The target is a bacterial DUF5615 domain-containing protein, or possibly one domain of it. The binder, a 126-residue nanobody, is modelled on a surface where helices meet a strand and nearby loops. Structures and outcomes alike are computed: a score from a predicted model, rather than an experiment, ranks each design.

Target sequence: MARLLVDMNLSSEWITLLQAAGHQAVHWSEVGDPRAPDTDLMRWALNNGYAIFTHDLDFGTMLALSGAHGPSVLQVRCLNVLPDAIGPLVLSLLMTYAAEIDQGALVVADERRERVRILPLNRQG

Starting nanobody: QVQLVESGGGLVQAGDSLRLSCAASGRTPGIIYAGWFRQALGKEREFVAVINWPNGKTYYTDSVKGRFTISRDNAKNTVYLQMNSLKPEDTAVYYCARTDQGYGKFPTKESQYDYWGQGTQVTVSS

This is the structural model for those sequences.
């Protein structure tokens, strides 16, 4: 079971699908300012023990630059990111990489491949 | 452990107003939605109103729109239901409920709520 904060650029319909599969999920519009910068989402997710589910490239970049150990990020790079289109893909990723997401990971996926990187992404330390 | 306690019910005349309160005992971190349901004699418990705790937005069943107002007081950990222009068909046991889960939209089904009060009777005579 994952705890997912769904970013504003993904449909709130994701909440129903994720919860039906046994995950906890909240859409950012339910707990935060819709106009908030990505750093606010990251801070909220970390403080509340959530992984971020997003279509946006910015979260992976922020993790790489900061060297942070969290929050985990599930980033989909699909053309169609509605639950009807990639629901099975996302549920499969959450099942397959549950341990990595729980510990701190960046998971980037599309319809053909995925990459999983354990946080922190910055090895300078 | 959370306990919800309703108060403010009673017997009133049609056209009167009542204000229900629902206080929570204990710590309730992470509450996202708080709502009111009601159950008339012989009927299923039905949704009345809900408030999103973080942002204050509200949603109401059609039969109470314009007459009922849900609100919350964060400092008192309390939810209110102001009921104006009461009608005999508003007669019911009123229950408050809360959930710390997201739903992507206002939760209007009783199965979506985790914490429940014991109920307070509201009786509206003609």
């Amino acid at each position: 079971m994952a705890r997912l904060l769904v970013d504003m650029n993904l449909s709130s319909e994701w909440i129903t699908l994720l919860q039906a599969a046994g995950h906890q999920a909240v859409h950012w519009s339910e707990v935060g300012d819709p106009r908030a910068p990505d750093t606010d989402l990251m801070r909220w997710a970390l403080n509340n023990g959530y992984a971020i589910f997003t279509h946006d490239l910015d979260f992976g970049t922020m993790l790489a630059l900061s060297g942070a150990h969290g929050p985990s990020v599930l980033q989909v790079r699909c053309l169609n990111v509605l639950p009807d289109a990639i629901g099975p893909l996302v549920l499969s990723l959450l099942m397959t990489y549950a341990a990595e997401i729980d510990q701190g990971a960046l998971v980037v996926a599309d319809e053909r491949r995925e990459r999983v990187r354990i946080l922190p992404l910055n090895r300078q330390g | 452990q959370v306990q919800l306690v309703e108060s403010g019910g009673g017997l009133v005349q049609a056209g009167d107003s009542l204000r229900l309160s629902c206080a929570a005992s204990g710590r309730t971190p992470g509450i996202i939605y708080a709502g009111w349901f009601r159950q008339a004699l012989g009927k299923e418990r039905e949704f009345v109103a809900v408030i999103n705790w973080p942002n204050g937005k509200t949603y109401y069943t059609d039969s109470v729109k314009g007459r009922f107002t849900i609100s919350r007081d964060n400092a008192k950990n309390t939810v209110y239901l102001q009921m104006n222009s009461l009608k005999p068909e508003d007669t019911a046991v009123y229950y408050c409920a809360r959930t710390d889960q997201g739903y992507g939209k206002f939760p209007t089904k009783e199965s979506q709520y985790d914490y429940w009060g014991q109920g307070t009777q509201v009786t509206v005579s003609s």

Numbering is sequential along each chain and follows no antibody scheme. At the start, binder I32 (CDR1) and P54 (CDR2) rest against target V31. Binder Y33, N52, Y103 and G104 hydrogen bond to target E30, while the CDR3 backbone also bonds to target Q19 through G102 and to target S12 through G104. Each design is made from the running best and compared with it.

## Design 1: Y103T and K105N

Y103T and K105N, both in CDR3, are together predicted to stabilize the complex. Threonine gives up the tyrosine's packing against target Q19 but retains the backbone hydrogen bond to target E30, so the ring appears dispensable. Asparagine, like the lysine before it, only grazes E30. Neither mutation can be credited alone, and both enter the running best.

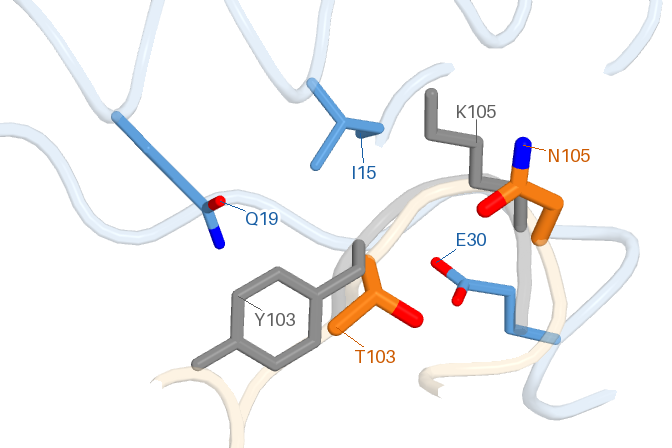
Y103T and K105N near target I15, Q19 and E30, with old side chains in gray, new ones in orange and target residues in blue. Throughout, dashed lines are the polar contacts of just the one model drawn; some don't hold up in repeat predictions, and the text doesn't count them.

## Design 2: P54W and Q101R

With P54W in CDR2 and Q101R in CDR3, predicted affinity falls sharply. The proline lay against target V31, and the glutamine had marginal contact with target Q19. Both replacements are larger and could crowd the interface, but the variant has no reliable pose to show this. Neither is kept.

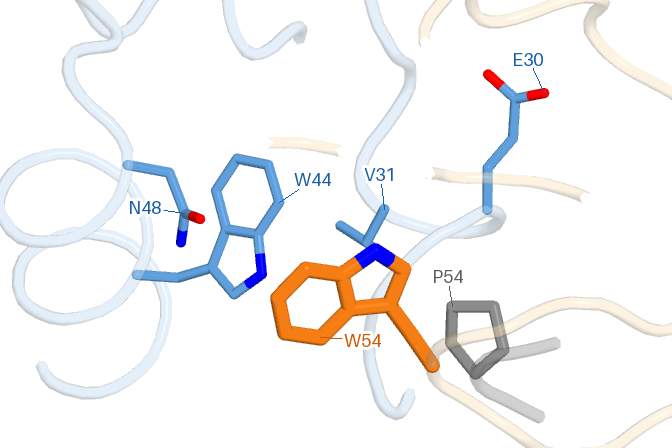
P54W beside target E30, V31, W44 and N48.

## Design 3: P107A

The CDR3 mutation P107A is predicted to be deleterious. The proline makes no persistent contact with the target, and the variant cannot be placed with confidence, so contacts do not explain the loss. Proline may help shape the loop in this background, and it stays in the running best.

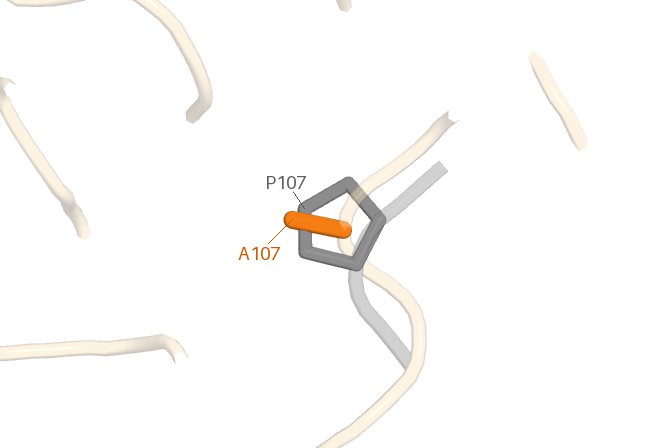
P107A, with no target residue close enough to be drawn.

## Design 4: I32V and G102D

I32V in CDR1 with G102D in CDR3 is predicted to destabilize the complex severely, leaving its geometry uncertain. Valine shortens the side chain that meets target V31. Aspartate adds bulk and charge where the glycine backbone bonds to target Q19. Either could be responsible, and both are discarded.

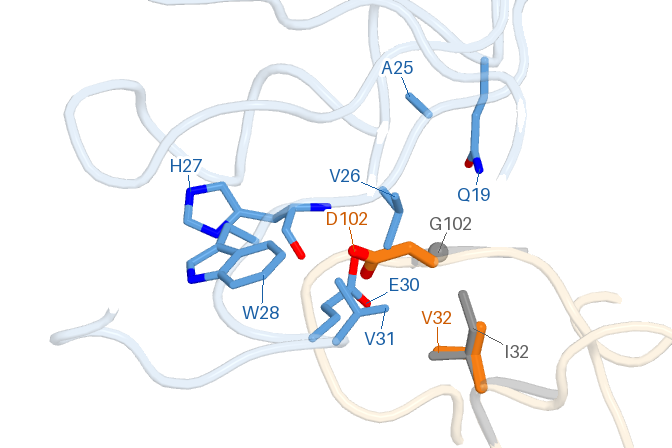
G102D and I32V overlaid on the earlier pose, near target Q19, A25, V26, E30 and V31.

## Design 5: P29S and P54W

Combining P29S in CDR1 with P54W gives a design that is far inferior by the score. Binder P29 has no lasting target contact, whereas P54 sits against target V31. No dependable pose emerges. The tryptophan, shared with design 2, is the likelier cause, though it is not tested alone. The running best is unchanged.

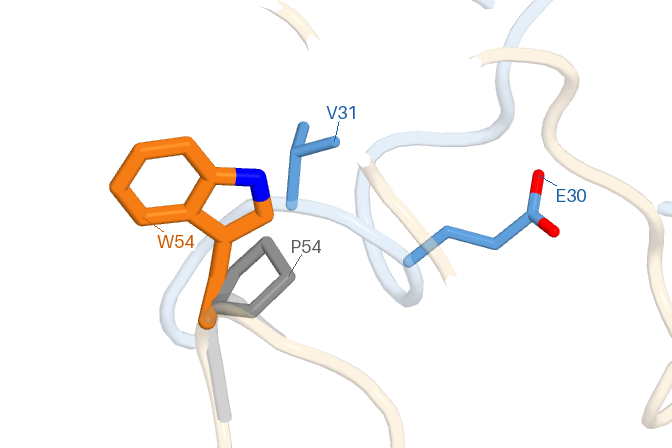
P54W overlaid on the earlier pose, beside target E30 and V31.

## Design 6: P54W and F106I

P54W paired with F106I in CDR3 is predicted to be strongly deleterious. Binder F106 does not consistently reach the target, so the proline's packing on target V31 is again the only direct contact at stake. The placement is once more unreliable, suggesting that tryptophan fits poorly among its present neighbours. The pair is dropped.

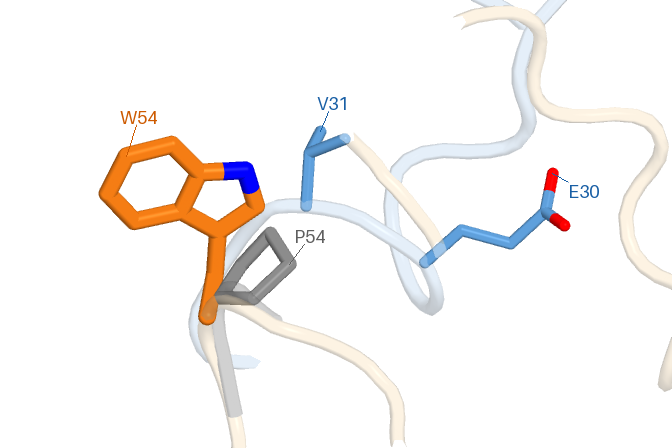
P54W superposed on the earlier pose, with target E30 and V31.

## Design 7: N52G and P54W

With N52G and P54W, both in CDR2, predicted affinity rises. Glycine forfeits the asparagine's hydrogen bond to the backbone of target E30, but binder N55 now bonds to that backbone. W54 keeps the contact with target V31 and extends to target W44 and N48, a surface suited to a broad aromatic ring. Binder I32 also reaches W44.

Every earlier P54W design retained N52, so removing that side chain plausibly gives the tryptophan room or lets the loop adjust. N52G is not tested alone, and the two are carried forward together.

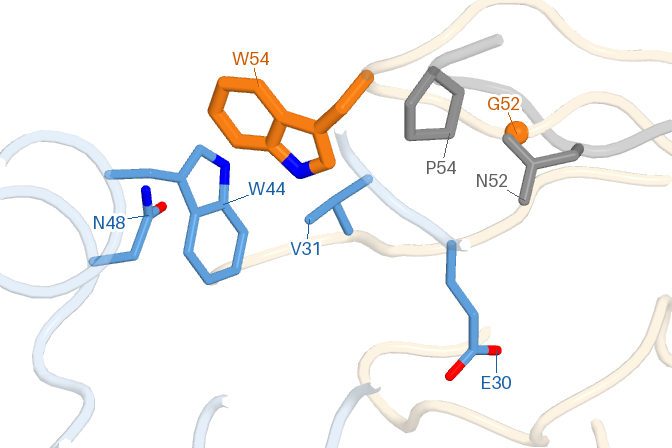
P54W and N52G with target E30, V31, W44 and N48.

## Design 8: G102I and G104D

The CDR3 mutations G102I and G104D are predicted to destabilize the complex greatly. In the running best, the G102 backbone bonds to target Q19 and to the backbone of target A25, while the G104 backbone bonds to target E30. The variant has no trustworthy pose. Side chains may obstruct this close approach, and aspartate could repel E30. Both glycines are retained.

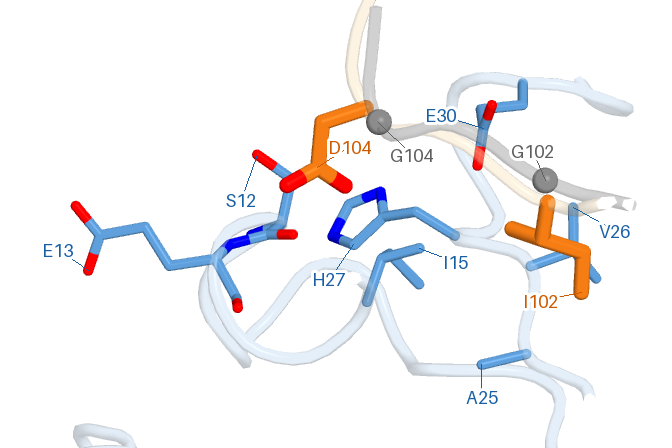
G102I and G104D overlaid on the earlier pose, near target S12, I15, A25 and E30.

## Design 9: Y33D and G102S

Predicted affinity drops steeply with Y33D in CDR1 and G102S, and the binder's position becomes uncertain. The tyrosine both packs against and hydrogen bonds to target E30, whereas aspartate offers a like charge and little surface. Even serine may disturb the backbone bonds from position 102 to target Q19 and A25. The effects cannot be separated, and neither mutation is adopted.

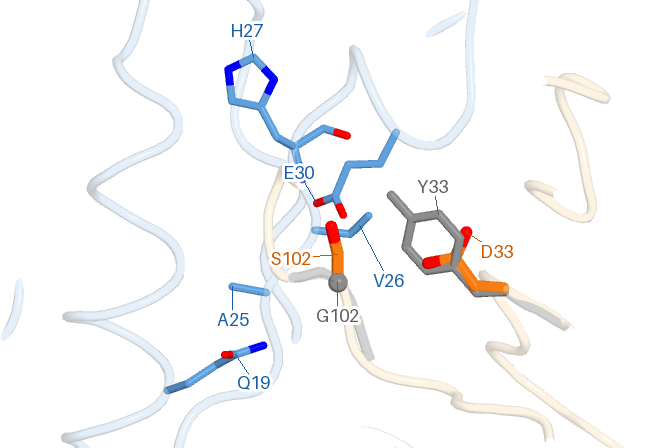
G102S and Y33D overlaid on the earlier pose, near target Q19, A25, H27 and E30.

## Design 10: Q101R

Q101R alone is predicted to be beneficial. The glutamine only skims target Q19, Q24 and A25, while arginine packs against Q19, probably helped by its longer side chain. The loss in design 2 therefore seems to reflect the accompanying mutation or the earlier background. R101 joins the running best.

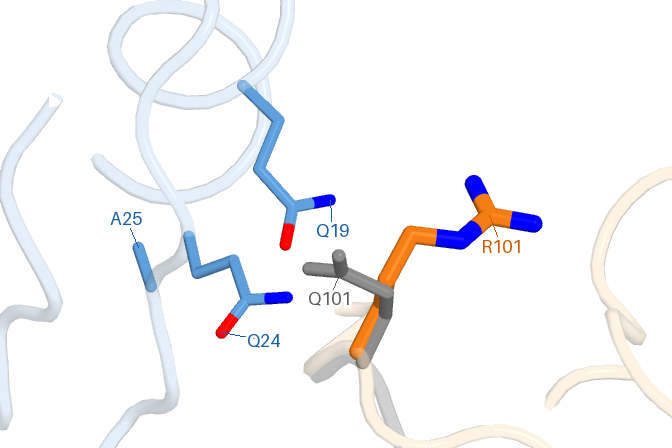
Q101R beside target Q19, Q24 and A25.

## Design 11: I32L and G104D

I32L with G104D is markedly inferior by the score and yields no credible pose. Binder I32 now nestles against target V26, V31 and W44, where leucine would be equally hydrophobic but differently branched. G104D again puts an acid at a position whose backbone bonds to target E30. Either may contribute, and both are set aside.

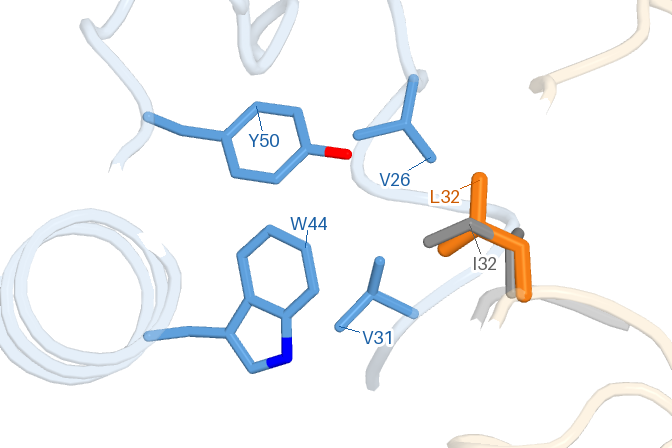
I32L among target V26, V31, W44 and Y50.

## Design 12: G102Y

On its own, G102Y is predicted to be highly deleterious, and the complex is no longer modelled with confidence. The glycine's bonds to target Q19 and A25 bring the main chain close to the target, probably leaving no space for a ring. The poor showing of aspartate, isoleucine and serine here is consistent with a need for glycine, although each came with another mutation. G102 stays.

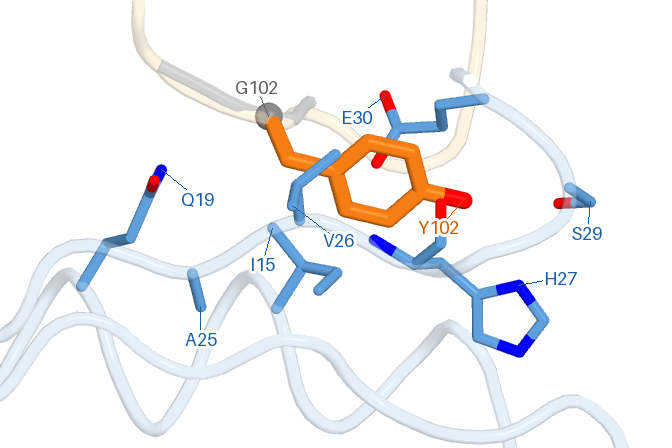
G102Y overlaid on the earlier pose, near target I15, Q19, A25, H27 and E30.

## Design 13: G30Y and Y33R

Two CDR1 mutations, G30Y and Y33R, are predicted to destabilize the complex substantially. Binder G30 only brushes target R3, while Y33 supplies packing and a hydrogen bond to target E30. Arginine could in principle pair with that glutamate, but no reliable pose supports this. The lost ring or the added bulk at position 30 may be the cause, and neither mutation is kept.

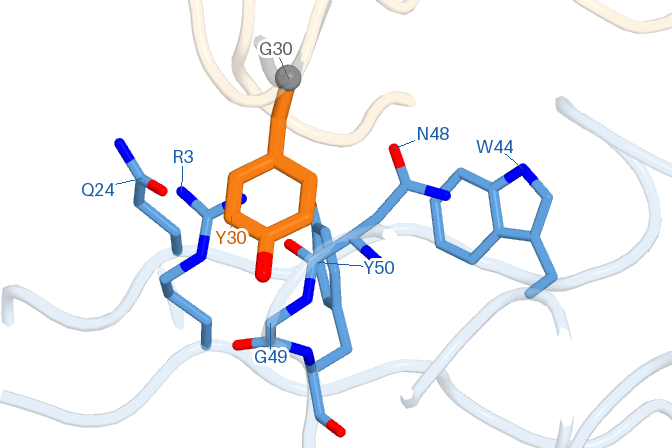
G30Y overlaid on the earlier pose, near target R3, Q24, W44, N48 and Y50.

## Design 14: I32Q and G102T

With I32Q and G102T, predicted affinity falls far below that of the running best, and the pose is unresolved. Glutamine brings a polar amide to the hydrophobic patch of target V26, V31 and W44. Threonine adds a branched side chain where glycine bonds to target Q19 and A25. Both are plausible liabilities, and the running best stands.

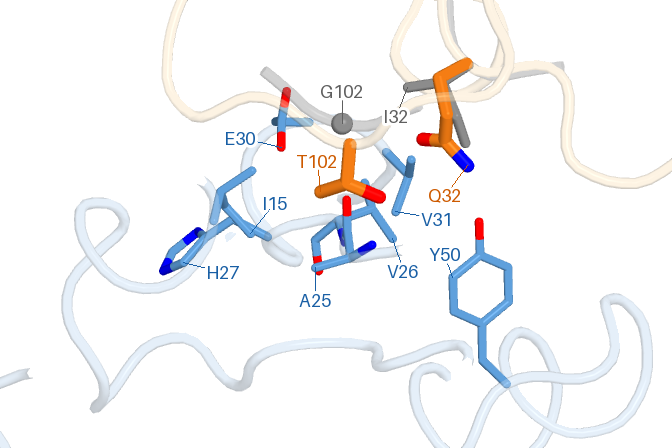
I32Q and G102T overlaid on the earlier pose, near target A25, V26, E30 and V31.

## Design 15: P29S and P107A

P29S in CDR1 with P107A in CDR3 is superior by the score. Neither position holds a stable target contact before or after, so contacts do not account for the gain. Replacing the prolines may let the loops settle differently. Because P107A was unfavourable alone in design 3, its effect seems to depend on its partner or on the intervening mutations. Both are kept.

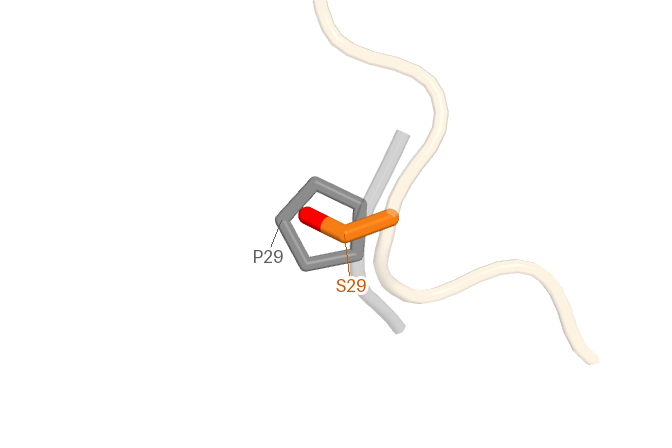
P29S, with no target residue near enough to be shown.

## The final design and the target's preferences

Design 15 is the overall best, carrying P29S, N52G, P54W, Q101R, Y103T, K105N and P107A. It is far superior to the start by the score, and its interface is predicted with confidence.

Final nanobody: QVQLVESGGGLVQAGDSLRLSCAASGRTSGIIYAGWFRQALGKEREFVAVIGWWNGKTYYTDSVKGRFTISRDNAKNTVYLQMNSLKPEDTAVYYCARTDRGTGNFATKESQYDYWGQGTQVTVSS

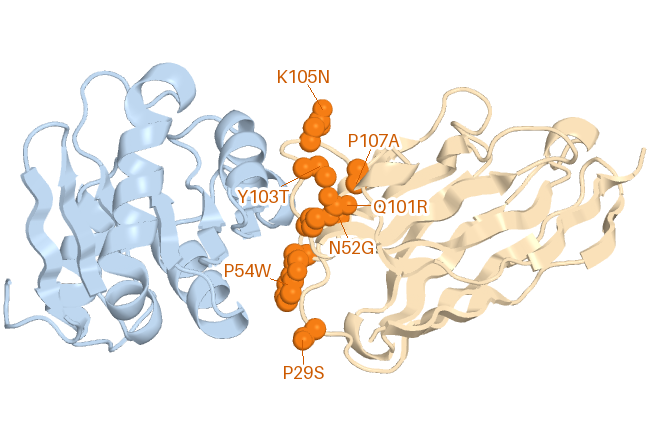
The whole final complex, with the target in pale blue, the binder in pale orange and side chains that differ from the start as orange spheres.

The predictions favour hydrophobic cover around target V31 and W44. Binder I32 provides this and also meets target V26, while a large aromatic, W54, extends to target N48. The tryptophan is favoured only alongside glycine at position 52.

Target E30 is the polar anchor, served by neutral hydrogen-bonding groups: the side chains of binder Y33 and T103, the backbones of T103 and G104, and N55, which bonds to the main chain of target S29 and E30. At target Q19 and A25, the predictions favour glycine at binder position 102 for its close backbone approach, with a long side chain, arginine, at 101.

The clearest thing to avoid is bulk at binder position 102, where no tested replacement fares well. Tryptophan at 54 with N52 retained, aspartate at 104, charged residues at 33 and replacements for I32 are also disfavoured, although that evidence comes only from paired mutations.